A methionine on an exposed helix, flanked by lysines, marked the binding site on the target, a TNase-like domain-containing protein from Prolixibacteraceae. The binder was a three-helix miniprotein of 66 residues. Nothing here was measured: all structures and outcomes were computed.

Target sequence: MYTYKATVDRVVDGDTIDLVIDLGFKITTFQRIRLRGINTPETYNVKKDSEEYKNGMKAKAFVIERITNNNNQVIVETDKEVGKFGRYIGTIRLADNEQTLNDELVEKGFAEYVEY

Starting binder, the first parent sequence: SRRRRLFRRFMRRLDRLMARGLPPPVAAREVFAIVEEMRERGLGGEEMNRVLNHFHDYLRRRRAAA

This is the structural model for those sequences.
């Protein structure tokens, strides 16, 4: 597992966040991160008036609020060293909460745990 | 239409909120409340997402200007 400080560039949806990752030595890299072990309601290829899509928008709104409350600063842990190709999956922690954002989303009812 | 007028009222509310220059955490809480109210009033996910994207773009612009 690899751990980095990062700044949130954009919340794509409730379980996908674009990060500017701090590699140290004044070097940063951009990476799209999928939140490990959870799903928020699907918003891709889903009718936008559906309850599923609307619930996805609520999850997105919550993530934006939580990250904004932390000045867009997060700690991200990934299973892959930054700089490798492919999808990045990780956990996100905020300074104001001892639990991960991944777990908080489930606890607050915005996401569900998933198995492989 | 009635749905379009309602959406426009929420967008104006969002614009007024953003013009106030509130601390970003305070503004974010208000936007979350706006999204909840939009859903309660029968607007769909497309309208909710437009509000969220508009607000998110505003936050990004504020960060760039800081």
């Amino acid at each position: 597992m690899y751990t980095y400080k990062a700044t949130v560039d954009r919340v794509v949806d409730g379980d996908t966040i674009d990060l500017v990752i701090d590699l140290g030595f004044k070097i940063t890299t951009f990476q799209r991160i999928r939140l490990r072990g959870i799903n928020t309601p699907e918003t891709y290829n889903v009718k936008k008036d559906s309850e599923e899509y609307k619930n996805g928008m609520k999850a997105k709104a919550f993530v934006i609020e939580r990250i904004t409350n932390n000045n867009n600063q997060v700690i991200v842990e990934t299973d892959k060293e930054v700089g490798k190709f492919g999808r990045y999956i990780g956990t996100i922690r905020l300074a104001d909460n001892e639990q991960t954002l991944n777990d908080e989303l489930v606890e607050k009812g915005f996401a569900e745990y998933v198995e492989y | 239409s009635r749905r379009r007028r309602l959406f426009r009222r929420f967008m104006r509310r969002l614009d007024r909120l953003m013009a106030r220059g509130l601390p970003p955490p305070v503004a974010a809480r208000e936007v979350f409340a706006i999204v909840e109210e939009m859903r309660e009033r029968g607007l769909g996910g497309e309208e909710m997402n437009r509000v969220l994207n508009h607000f998110h773009d505003y936050l990004r612009r504020r960060r760039a200007a800081a």

## Round 1: position 63

The variant with R to K at position 63, set against the parent sequence, was predicted to be a weaker binder. On binder helix 3, R63 had hydrogen-bonded to the backbone of target D9. Lysine kept the charge, so arginine's reach or branched tip may have mattered, although the variant could not be placed reliably.

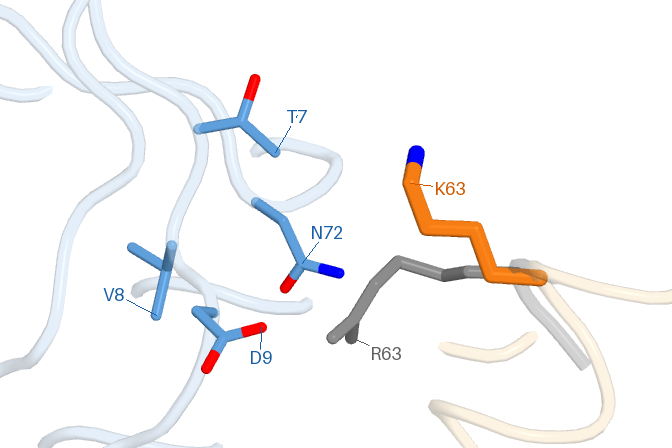
R to K at position 63 near target V8, D9 and N72, with the old side chain gray, the new one orange and target residues blue. These views use one predicted model apiece and draw its polar contacts as dashes; the text follows the consensus of the predictions, so the two can differ.

## Round 2: positions 3 and 28

R to K at position 3 and A to T at position 28 were tried together; modelled binding dropped sharply. Binder R3 had formed a salt bridge with target D49, while A28 lay against target E65 and T68. Branched threonine may have crowded that spot, but the new pose was uncertain and neither edit was tested alone.

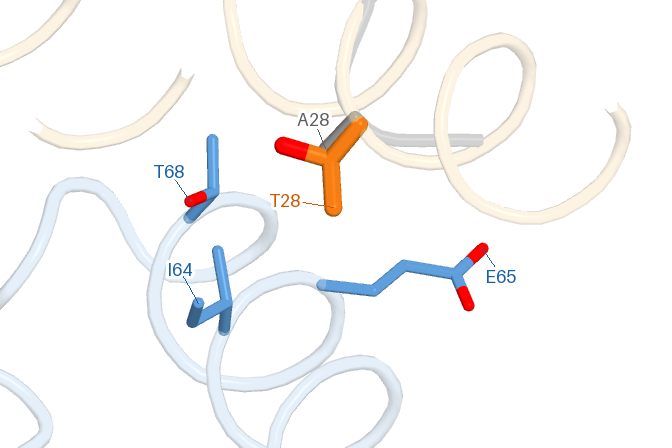
A to T at position 28, overlaid on the parent's pose beside target I64, E65 and T68.

## Round 3: positions 24 and 46

After P to Y at position 24 and E to D at position 46, the binder showed a loss in predicted affinity. Its P24 had only grazed target T68, and its E46 had rested on target K48. Losing proline's rigidity or glutamate's length could have been responsible; no dependable structure distinguished the two.

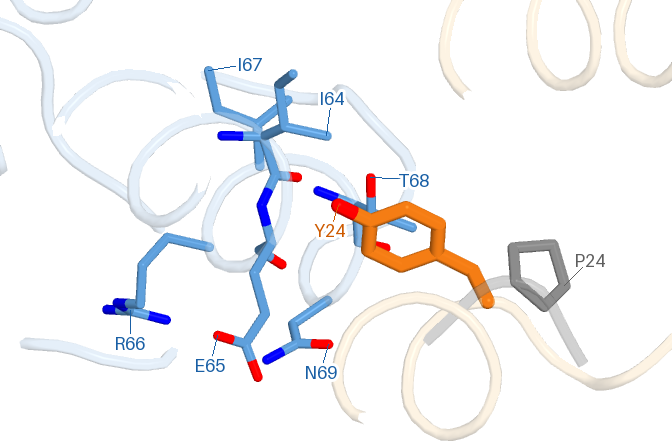
P to Y at position 24, overlaid on the parent's pose near target T68 and N69.

## Round 4: positions 49 and 59

Per the model, N to D at position 49 with L to Y at position 59 probably lowered affinity. Binder N49 had touched the target's exposed methionine, M57, and hydrogen-bonded to its K60, while binder L59 skimmed target I64 and T68. A charge beside methionine or a bulkier ring may have fitted poorly, though the variant's placement remained unresolved.

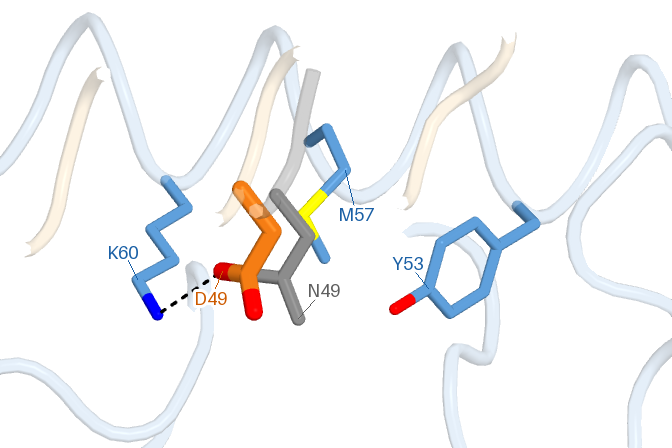
N to D at position 49 beside target Y53, M57 and K60.

## Round 5: position 3

The variant with R to H at position 3 was predicted to engage the target more strongly than the parent sequence did. The salt bridge from binder helix 1 to target D49 disappeared, histidine found no lasting partner, and binder E36 stopped packing against target K58. These losses did not explain the gain. The edit was carried forward.

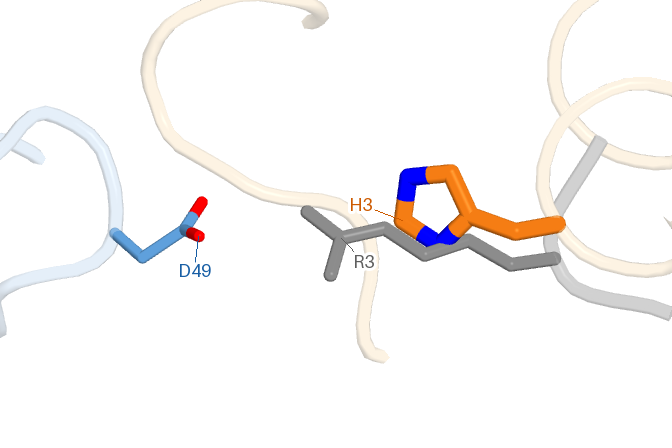
R to H at position 3 with target D49.

## Round 6: position 44

Set against the new parent sequence, the variant with G to Q at position 44 was a weaker binder in the model. G44, in a binder loop, had brushed target K48, D49 and K54. Glutamine packed against D49, but a long side chain may have suited the turn poorly.

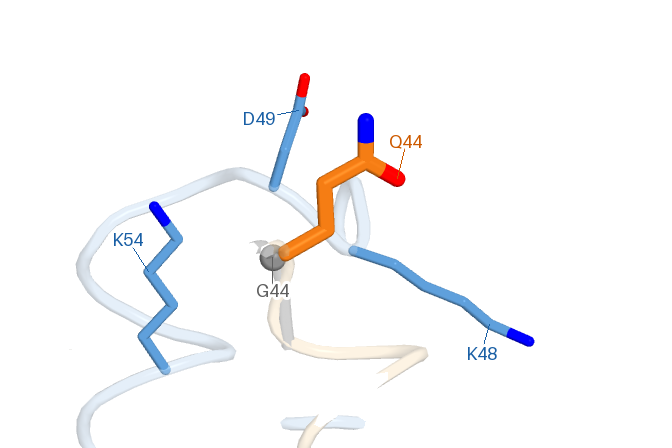
G to Q at position 44 near target K48, D49 and K54.

## Round 7: position 46

E to P at position 46 was tried next, and predicted binding fell. Proline kept glutamate's contact with target K48 and added target Y53, while binder H56 reached target I64. The extra packing did not account for the result; losing a negative charge beside a lysine may have outweighed it.

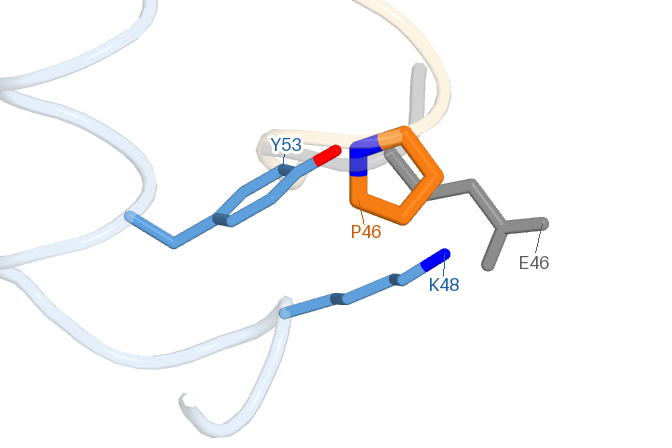
E to P at position 46 beside target K48 and Y53.

## Round 8: position 32

After F to L at position 32, computed affinity fell below that of the parent sequence. On binder helix 2, the ring had covered target A61 and F62, whereas leucine touched A61 and E65. Binder H56 gained contact with target I64, and binder R60 lost its hydrogen bond to the target's D9 backbone. Aromatic packing may have helped in this particular background.

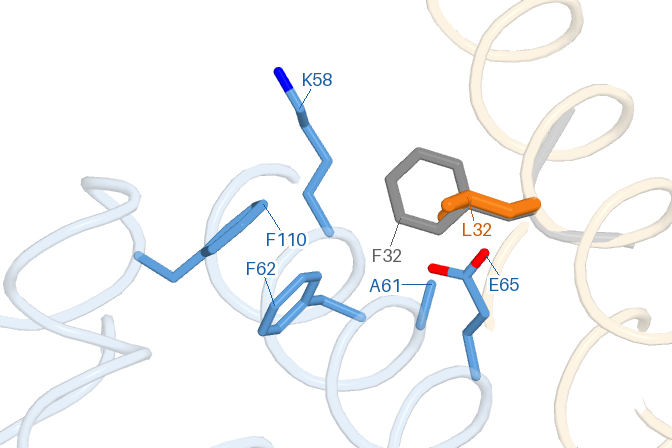
F to L at position 32 among target A61, F62, E65 and F110.

## Round 9: positions 29 and 32

By the model's account, R to N at position 29 with F to H at position 32 lowered affinity greatly. Binder R29 had made marginal contact with target E65, and F32 had lain on target A61 and F62. Polar histidine plausibly suited that nonpolar patch badly, but no trustworthy pose emerged and the effects could not be separated.

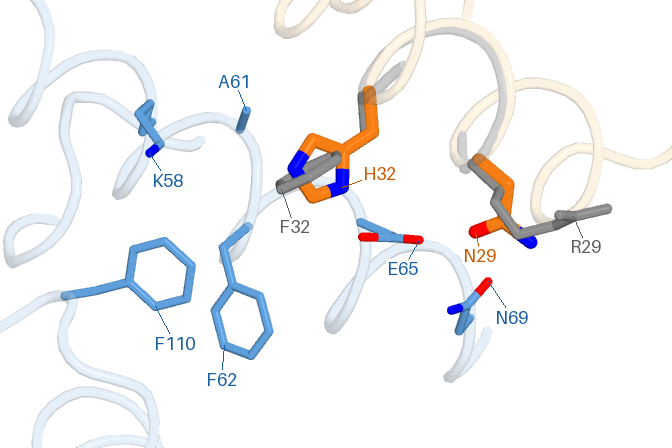
R to N at position 29 and F to H at position 32 near target A61, F62 and E65.

## Round 10: positions 57 and 63

The variant with D to E at position 57 and R to G at position 63 was expected to engage the target far less strongly than the parent sequence. Binder D57 had formed a salt bridge with target R10, and in this parent R63 bonded to the target's V8 backbone. Glycine removed that side chain and may have loosened the helix, while glutamate may have displaced the bridge. The modelled complex was too uncertain to tell.

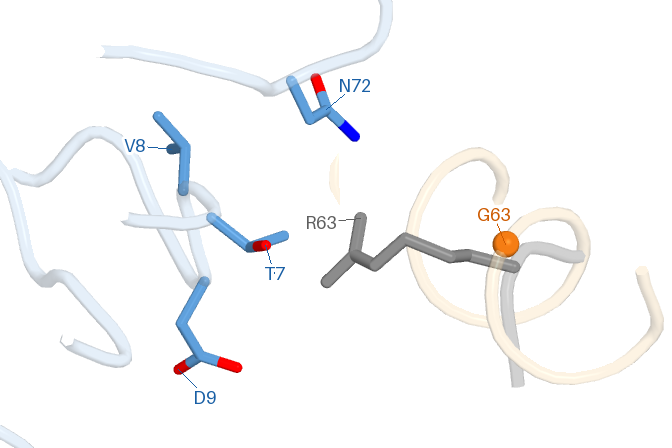
R to G at position 63 near target V8, D9 and N72.

## Round 11: positions 29 and 46

With R to P at position 29 and E to D at position 46, the variant was a much weaker predicted binder than the parent sequence. Binder R29 had scarcely met target E65, but proline tends to disrupt a helix from within. Shortening binder E46 beside target K48 may also have hurt. Without a settled pose, both remained conjectures.

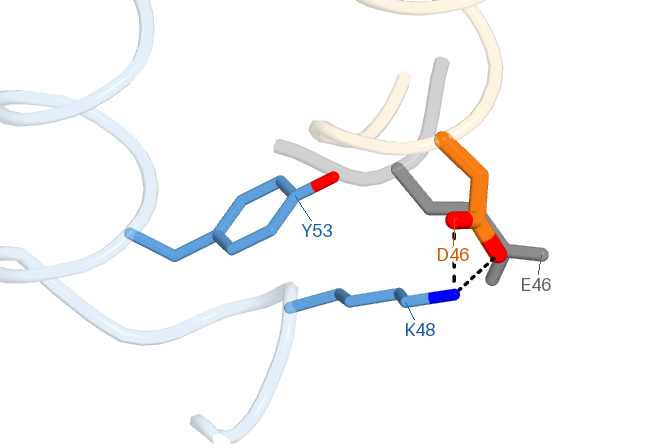
E to D at position 46 beside target K48 and Y53.

## Round 12: position 56

When H to Q at position 56 was tried, modelled binding rose substantially. Like histidine, glutamine lay against target R10 and V11 and hydrogen-bonded to the V11 backbone, but it also reached target I64. Its flexible amide may have fitted better between the target's strand and helix, even though binder R60 lost its bond to the target's D9 backbone. This variant became the parent sequence.

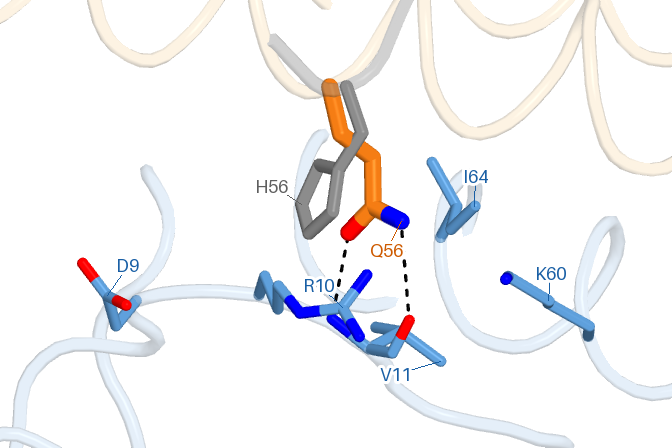
H to Q at position 56 among target R10, V11 and I64.

## Round 13: position 25

After P to E at position 25, predicted affinity was about level with the parent sequence. Either side chain rested on target N69, suggesting a tolerant position. Binder R60 regained its bond to the target's D9 backbone but approached the like-charged target R10. The edit was not kept.

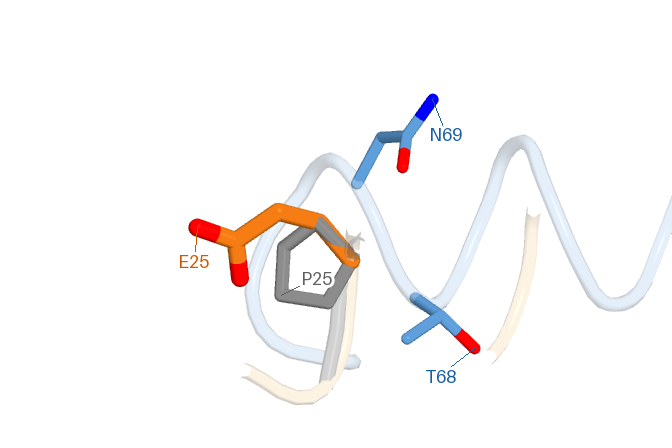
P to E at position 25 beside target T68 and N69.

## Round 14: positions 39 and 44

Per the model, R to S at position 39 with G to S at position 44 probably boosted affinity. Binder R39 had formed a salt bridge with target E51, bonded to N55 and lain against K54 and K58, close to the latter's positive charge. S39 instead made a backbone hydrogen bond with K54 and a hydrogen bond to K58, while binder E36 lost its salt bridge to that lysine. Binder S44, like glycine, hardly met the target. Relief of repulsion was plausible, but neither edit was isolated. Both were carried forward.

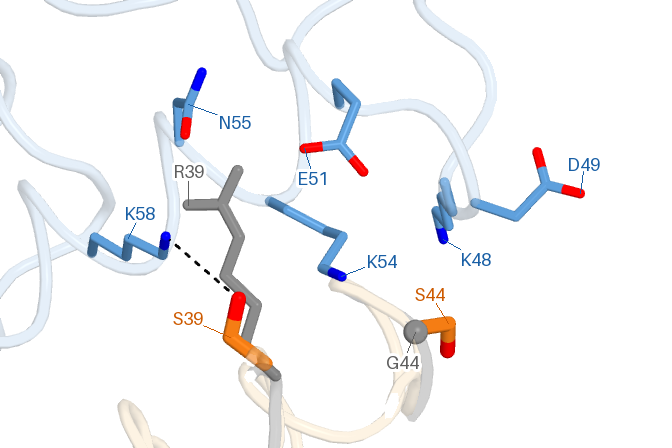
R to S at position 39 and G to S at position 44 near target K48, E51, K54 and K58.

## Round 15: position 32

The variant with F to L at position 32, made from the updated parent sequence, was predicted to engage the target about as strongly as that parent. Leucine again kept target A61 and exchanged F62 for E65. Hydrogen bonds formed from binder L43 and N49 to target K54 and Y53, respectively, while backbone bonds from binder S39 and G45 to target K54 and K48 vanished. The contrast with round 8 suggested that the ring's value depended on the surrounding sequence. F32 stayed.

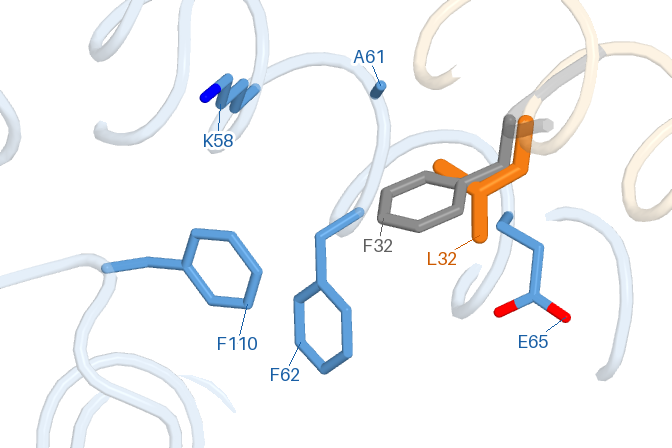
F to L at position 32 with target A61, F62 and E65.

## Round 16: positions 45 and 60

Set against the parent sequence, the variant with G to F at position 45 and R to H at position 60 was computed to bind more weakly. Binder F45 lay on target T43 and M57, replacing glycine's backbone-to-backbone bond with target K48. Binder H60 hydrogen-bonded to target D9 but lacked arginine's salt bridge. Binder R29, V35 and D57 gained contacts, whereas S39 lost its hydrogen bonds and E46 its packing. The lost polar contacts may have outweighed the gains, through either edit.

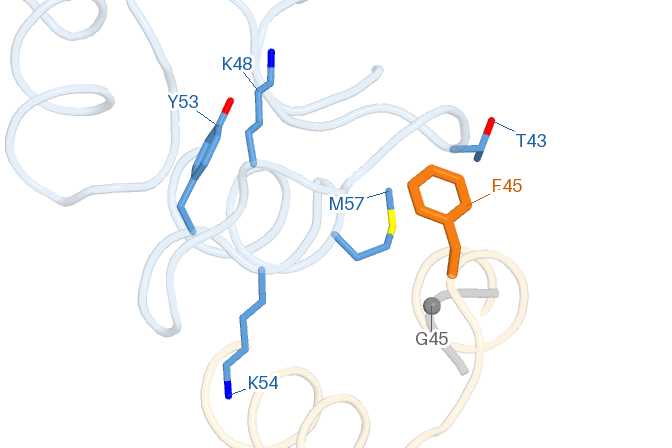
G to F at position 45 near target T43, K48 and M57.

## The resulting design

The best design combined R to H at position 3, R to S at position 39, G to S at position 44 and H to Q at position 56. It was predicted to bind far better than the start, with a confidently modelled interface.

Final sequence: SRHRRLFRRFMRRLDRLMARGLPPPVAAREVFAIVEEMSERGLSGEEMNRVLNHFQDYLRRRRAAA

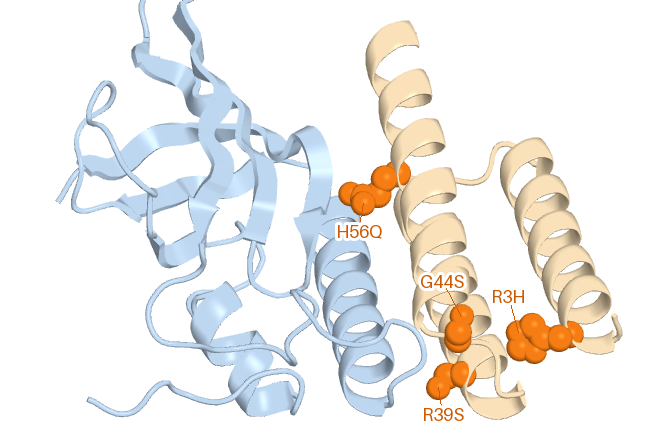
The final complex, with the target pale blue, the binder pale orange and side chains that differ from the start as orange spheres.

The predictions favored a nonpolar binder face, formed by A28, F32, V35, M48, L52 and F55, over the target helix bearing M57, A61, F62 and I64. Polar binder residues surrounded it: N49 and N53 bonded to target K60, R60 paired with target D9, and the backbones of G45 and E46 held target K48. The clearest single preference was glutamine at binder position 56, which spanned target V11 and I64. Serines at binder positions 39 and 44 were favored as a pair, as was histidine at 3 for reasons the contacts left open.

Elsewhere on the binder, the predictions favored keeping arginine at 63, glutamate at 46 and phenylalanine at 32, where leucine was tolerated in only one background. They argued against lysine at 63, glutamine at 44 and proline at 46. Paired edits gave less specific warnings against branching at 28, proline at 29, a polar ring at 32, bulk at 45 and a negative charge at 49.